# Substitutions in a minibinder directed at a GCN5-related N-acetyltransferase

The target was a GCN5-related N-acetyltransferase from Pseudomonadota, represented by this sequence: MLKPFVPAVAEWQRDEYLLSSDPQKIDIAWVHGQISEHSYWAQGQTLEMTERSLAASMTFGIYYQQQQVGFGRLITDYSRFAYLSDVMIDAAHRGKGLGRWFAASIIHHPELKTIKRWMLATDDAHDVYRRAGWKPVAQPERLMEFIPTPPEDRTP

The starting design was a minibinder of 70 residues: SADDVIRKMMRDARRFIRANPKDKSSIYRYSQYAFRRLLRNAKNMGVSPKNPVLKEGKKLFRRLLKKYKQ

Modelled complex:
Amino acid sequence: MLKPFVPAVAEWQRDEYLLSSDPQKIDIAWVHGQISEHSYWAQGQTLEMTERSLAASMTFGIYYQQQQVGFGRLITDYSRFAYLSDVMIDAAHRGKGLGRWFAASIIHHPELKTIKRWMLATDDAHDVYRRAGWKPVAQPERLMEFIPTPPEDRTP
Amino acid sequence: SADDVIRKMMRDARRFIRANPKDKSSIYRYSQYAFRRLLRNAKNMGVSPKNPVLKEGKKLFRRLLKKYKQ
Repeated sequence: MLKPFVPAVAEWQRDEYLLSSDPQKIDIAWVHGQISEHSYWAQGQTLEMTERSLAASMTFGIYYQQQQVGFGRLITDYSRFAYLSDVMIDAAHRGKGLGRWFAASIIHHPELKTIKRWMLATDDAHDVYRRAGWKPVAQPERLMEFIPTPPEDRTP
Repeated sequence: SADDVIRKMMRDARRFIRANPKDKSSIYRYSQYAFRRLLRNAKNMGVSPKNPVLKEGKKLFRRLLKKYKQ
């Protein structure tokens, strides 16, 4: 029987901010509020959907005075591939380089050293990720997507 | 301040309930998450057990947990 991989917690400190991969520190109520408020596609997202997504992800939080002020999650097999999703910084804490710091730090997590490709999608933060060492996809034509048609009963 | 953090947690809970008024199961689980966070934040910030804002927060979440227990 396959044993689930549970990565060790890694933490980074920058000034008064802590970045931590400790899932016990995640404020699920805060995360749900941020996803629901900032994602046009997530209008009608239930708490159950947030719970499911977080349980299936490697989560990271940014903390100021033990209050969560940032979040991101990796969809990953811990071995070869990671997709970075739902990067959110509390509005009161933006403009301080936290997004760049987050993106630069997590690629050096000691238990993720074998990952060969990290990916994300962004509408307007390309400079943030480029400064953290990320690049546009070299051959975007090799990526395929399927966008399901929503069933009548799945929308609120 | 610590009081501001706790007050925000209470506001967020009220907003969640107003947005999800018929979803009793989610209100209960939200309240469980929020109550655990309140207690953790109070401990980590060194908030006195006698602090009136903390007492208000505890009362709110205890009431929500009792009302919406499935």

The target site was largely helical. It offered nonpolar side chains at I26, I28, A29 and L47, acidic groups at D27, E37, E48 and E51, and other polar groups at Q24, K25, H32, Q66 and Q67. All structures and outcomes described here were computed, and none was measured in a laboratory. Each candidate was compared with its parent, the best design up to that point. The starting design could not be placed on the target with confidence.

## R29→V

Making R29→V in the binder's second helix lowered predicted binding. A long, positively charged side chain gave way to a short, branched, nonpolar one. Neither design had a reliable pose, so contacts could not explain the decline, and R29 was kept.

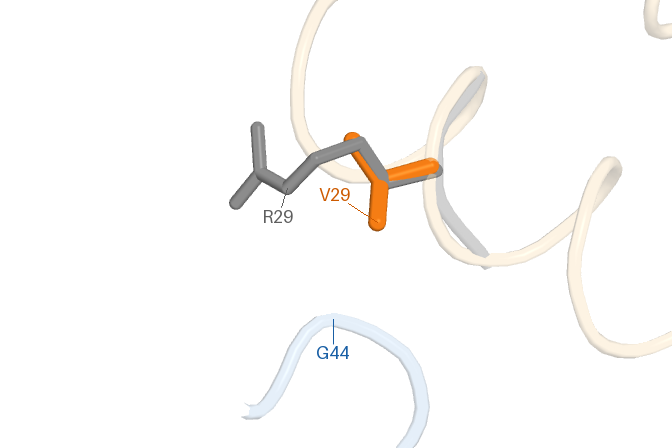
R29→V near target G44, with the old binder laid onto the new pose, the old side chain in gray, the new one in orange and the target residue in blue. The close-ups each come from a single predicted structure, whose polar contacts are dashed; the description keeps to bonds found in a majority of the models.

## R29→P

Modeling suggested that, upon R29→P, the binder lost affinity for the target. Proline removes the charge and tends to disrupt helices, but without a dependable pose either explanation was conjecture. The starting design remained the parent.

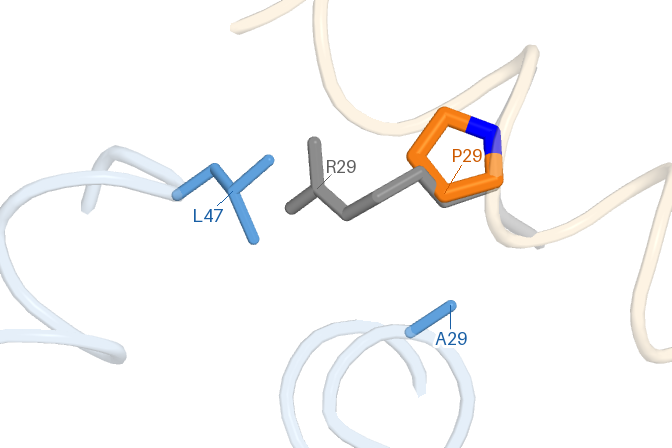
R29→P near target A29 and L47, with the old binder laid onto the new pose.

## R36→K

Predicted binding after R36→K, in the second helix, improved greatly. The binder now took up a confident pose, although K36 itself made no consistent contact with the target. Lysine preserves the positive charge with a smaller terminal group, and the benefit may have been indirect. This candidate became the parent.

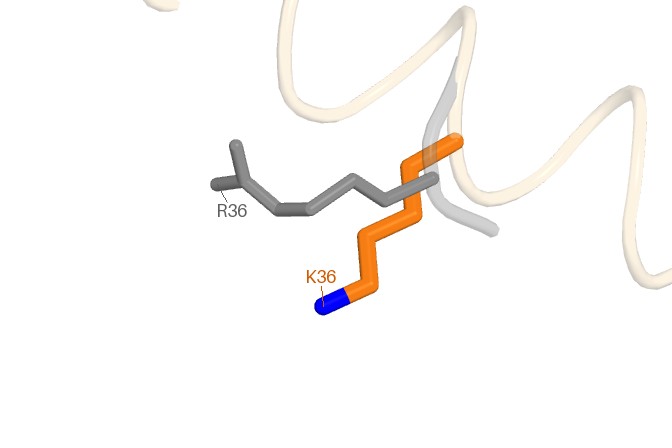
R36→K, with no target residue near enough to be drawn.

## Y33→R

For Y33→R, the prediction was a large loss of binding. In the parent, this second-helix tyrosine rested against target I28, L47 and E51 and formed a hydrogen bond with E51. With arginine, the pose became uncertain. Although arginine could in principle pair with glutamate, it probably replaced the aromatic ring poorly against the two nonpolar residues. Y33 was retained.

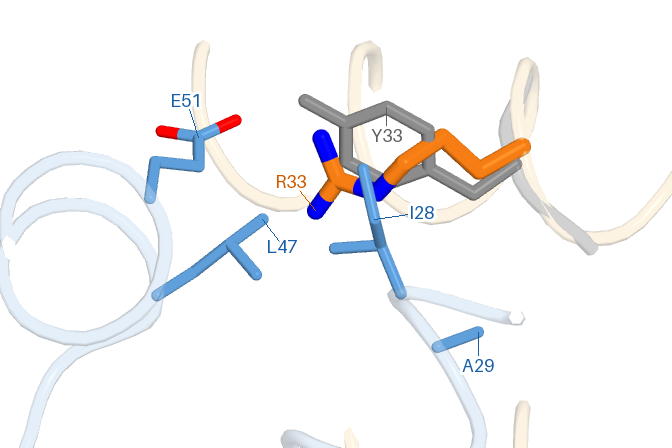
Y33→R laid onto the parent's pose, with target I28, A29, L47 and E51.

## R29→K

When R29→K was made, predicted binding fell sharply. The parent's R29 lay against target E51 and formed a salt bridge with it, whereas the lysine candidate could not be placed reliably. Positive charge alone was apparently insufficient, which suggested a need for arginine's reach or its broad guanidinium group. The substitution was discarded.

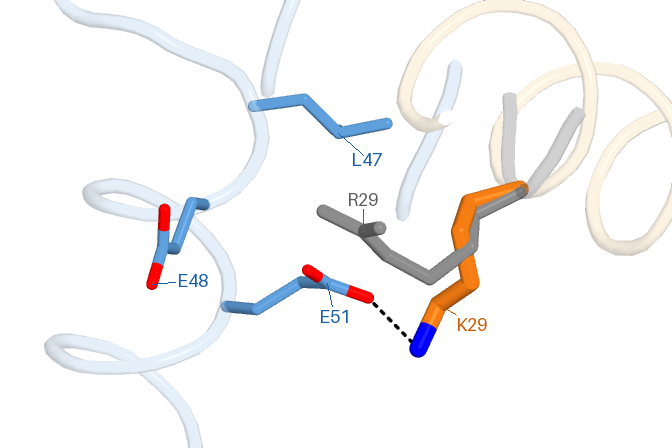
R29→K with target L47, E48 and E51.

## Y30→M

Modeling indicated that Y30→M cost the binder much of its affinity. Y30, in the second helix, had packed against target A29, and no trustworthy pose remained with methionine. A flat, rigid ring may have covered the small alanine better than a flexible chain could. The parent was unchanged.

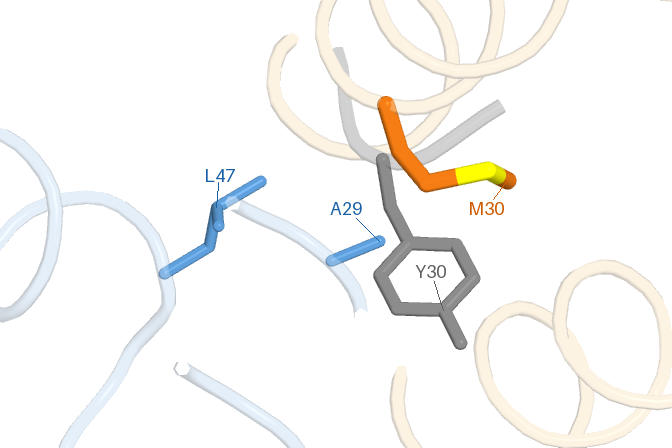
Y30→M with target A29 and L47.

## S26→T

Computed binding after S26→T deteriorated. Both side chains touched target L47 from the second helix, but other contacts shifted. Binder R37 met target W30, binder N41 met target Q67, and binder R40 gained a hydrogen bond to the backbone of target K25. Meanwhile, binder V5 left target Q67, and binder N44 lost its hydrogen bond to target Q66. The added methyl group may have nudged the binder into a less favorable fit, and serine was kept.

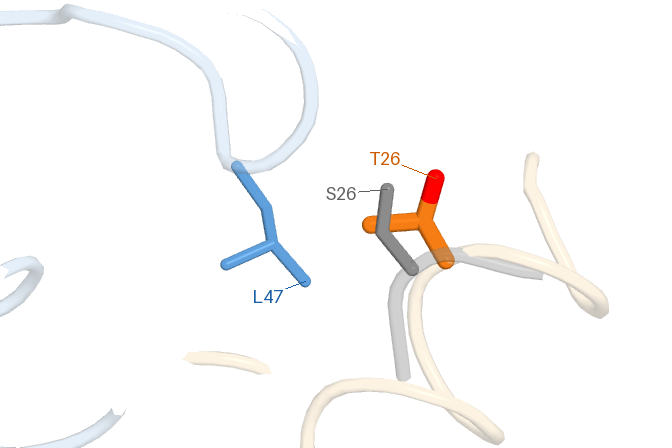
S26→T with target L47.

## V5→A

For V5→A, in the first helix, predicted binding held steady. The shorter alanine gave up valine's contact with target Q67, while binder N41 came to rest on that glutamine. The valine contact thus seemed minor or replaceable. With no clear gain, V5 stayed.

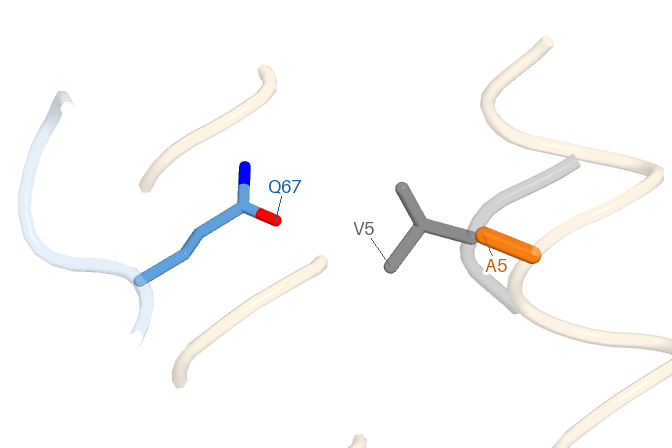
V5→A with target Q67.

## Y33→N

Introducing Y33→N reduced predicted binding markedly. Tyrosine's packing against target I28, L47 and E51, and its hydrogen bond to E51, gave way to an uncertain pose. Asparagine can form hydrogen bonds but is much shorter and offers little nonpolar surface. Together with Y33→R, this suggested that the position needed a large ring, perhaps with its hydroxyl, and Y33 was again retained.

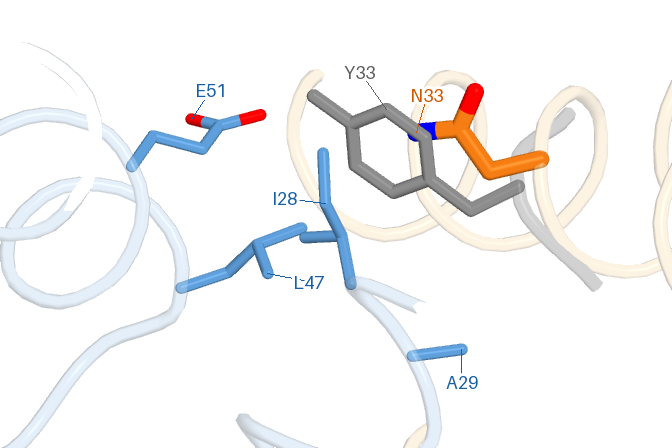
Y33→N laid onto the parent's pose, with target I28, A29, L47 and E51.

## R29→Q

Modeling suggested that, upon R29→Q, the binder lost a great deal of affinity. Neutral glutamine could not reproduce the salt bridge to target E51, and the candidate had no well-defined placement. Valine, proline, lysine and glutamine had all fared worse than arginine, consistent with a specific role for the guanidinium group. R29 was kept.

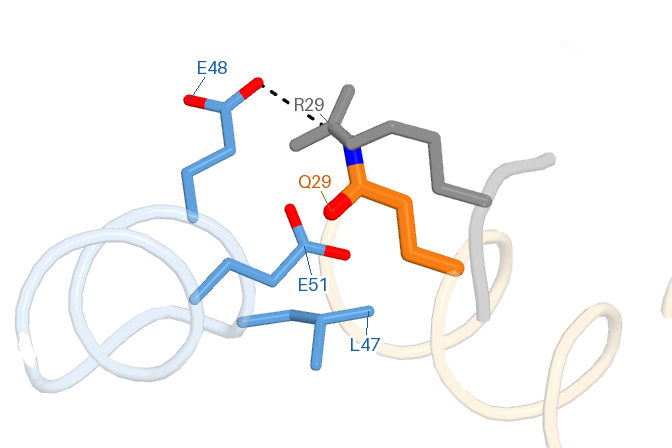
R29→Q with target L47, E48 and E51.

## M45→G

Predicted binding after M45→G remained comparable. This second-helix methionine only grazed target Q67, and glycine made no persistent contact, so the side chain probably contributed little to the interface. The substitution was not carried forward.

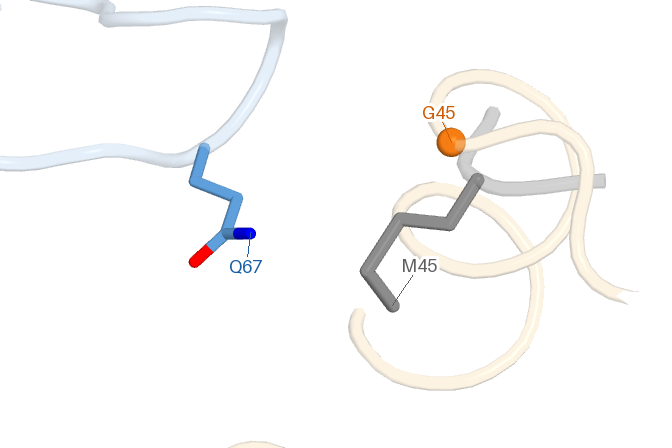
M45→G with target Q67.

## R37→A

For R37→A, in the second helix, the computed result was a large improvement in binding. Arginine had packed against target D27 and formed a salt bridge with it. Alanine kept the packing without the bridge, and binder R40 gained contact with target K25. Removing a bulky cation from an arginine-rich surface may have relieved crowding or repulsion that outweighed the ion pair. This candidate, carrying both K36 and A37, became the parent.

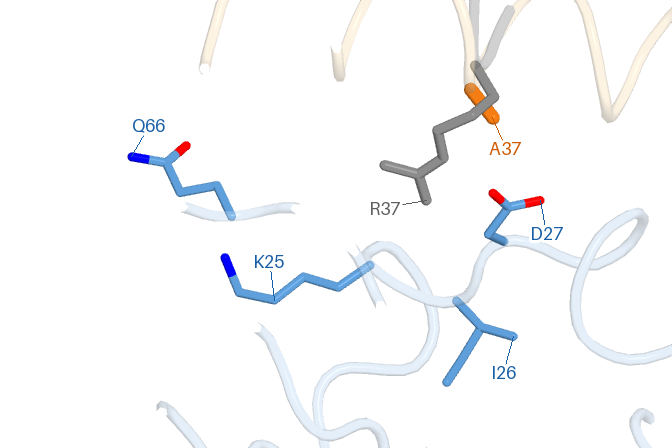
R37→A with target K25, I26, D27 and Q66.

## F16→Y

Making F16→Y in the first helix weakened predicted binding. Phenylalanine touched both H32 and L47 of the target, whereas tyrosine touched only H32. The added hydroxyl may have been poorly accommodated near the leucine, shifting the ring away from it. F16 was retained.

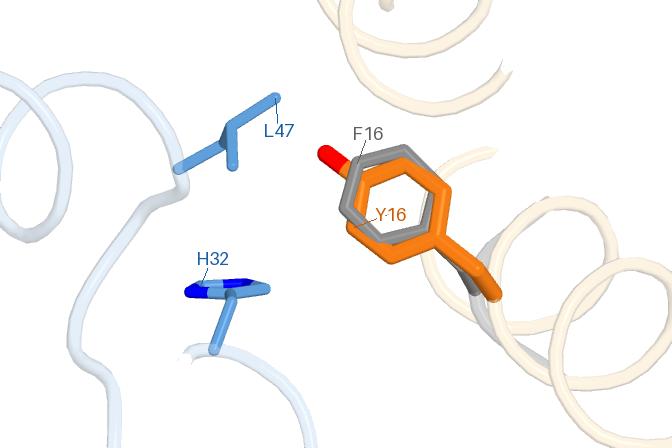
F16→Y with target H32 and L47.

## M9→R

Modeling suggested that the binder gained affinity upon M9→R. Methionine had made no lasting contact from the first helix, but arginine formed a salt bridge with target D27, while binder A37 lost its contact there. The aspartate thus regained a charged partner, plausibly from a better direction than position 37 had allowed. R9 joined K36 and A37 in the new parent.

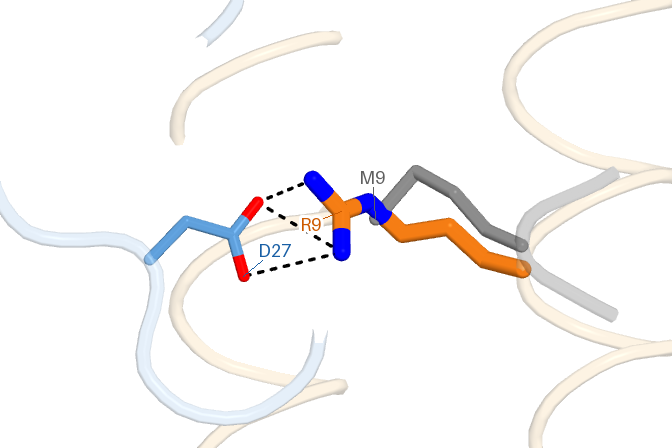
M9→R with target D27.

## N44→L

Computed binding after N44→L, in the second helix, was essentially unchanged. Leucine still lay against target Q66 but could not make asparagine's hydrogen bond, and binder N41 formed one to the Q66 backbone. Binder R40 lost its hydrogen bond to the backbone of target Q24 and approached the like charge of target K25. These changes may have roughly cancelled, and N44 stayed.

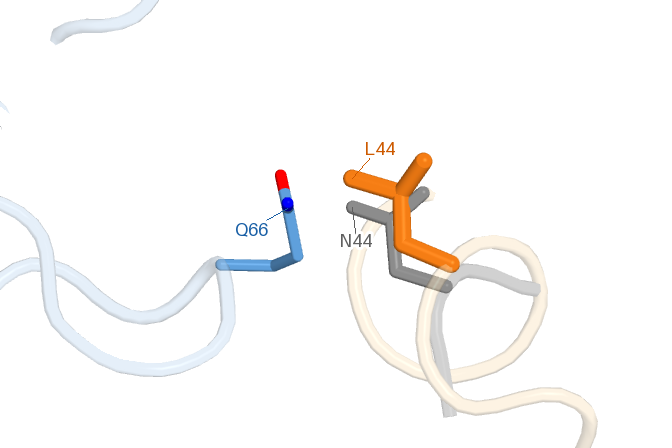
N44→L with target Q66.

## R40→H

For R40→H, the prediction was that binding held its level. Arginine had hydrogen-bonded from the second helix to the backbone of target Q24, and histidine bonded to the backbone of target Q66 instead. One polar contact apparently served about as well as the other. The parent was retained.

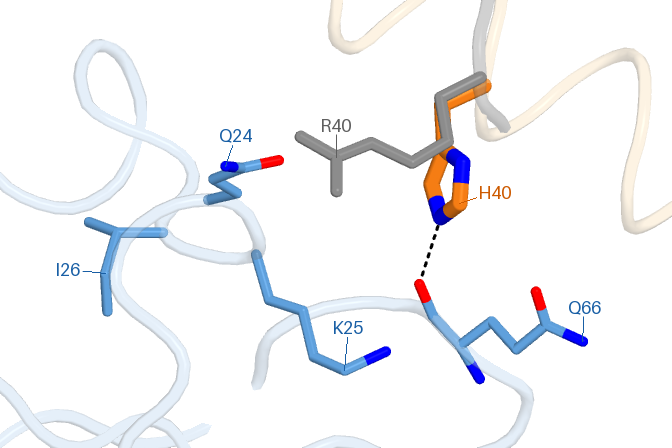
R40→H with target Q24, K25, I26 and Q66.

## R15→N

When R15→N was made in the first helix, predicted binding stayed about the same. Arginine's packing and salt bridge with target E37 disappeared, and asparagine found no stable partner. This ion pair may have added little, as is common when water competes for the charges. R15 was kept.

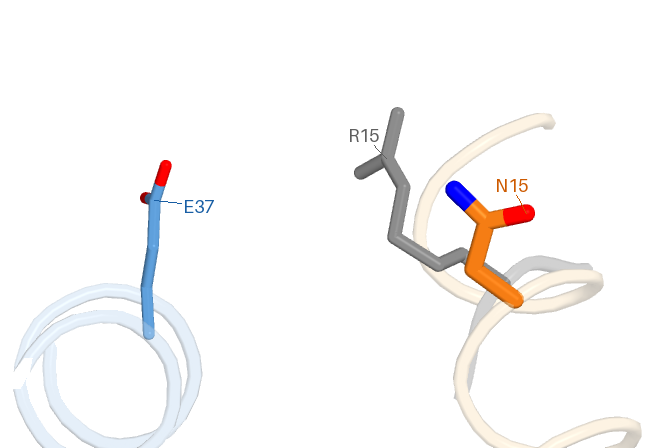
R15→N with target E37.

## The design combining M9→R, R36→K and R37→A

The best design carried these three substitutions, had a confidently modeled interface and was predicted to bind far better than the starting design.

Its sequence was: SADDVIRKRMRDARRFIRANPKDKSSIYRYSQYAFKALLRNAKNMGVSPKNPVLKEGKKLFRRLLKKYKQ

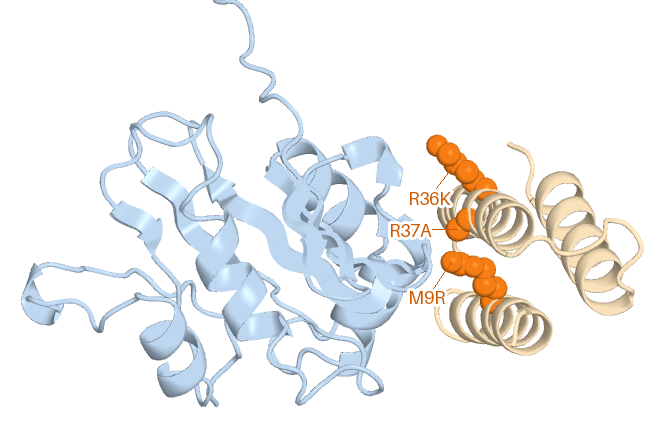
The whole final complex, with the target in pale blue, the binder in pale orange and the side chains from M9→R, R36→K and R37→A as orange spheres.

The predictions favored an interface centered on the binder's second helix. Position 29 called for arginine opposite target E51, and position 33 for tyrosine lying across target I28 and L47 while hydrogen-bonding to E51. Position 30 did much better with tyrosine than methionine over target A29. Binder F16 and S26 completed the packing around target L47, where even an added hydroxyl or methyl group was disfavored.

Target D27 was best served by arginine at binder position 9, with a small alanine at position 37. Lysine was strongly preferred to arginine at binder position 36, for reasons the contacts did not reveal. Binder positions 5, 15, 40, 44 and 45 each tolerated the one substitution tried and appeared to allow more freedom. Overall, the predictions argued against replacing either interface tyrosine, returning arginine to position 37, treating lysine and arginine as interchangeable, or assuming that every salt bridge strengthens binding.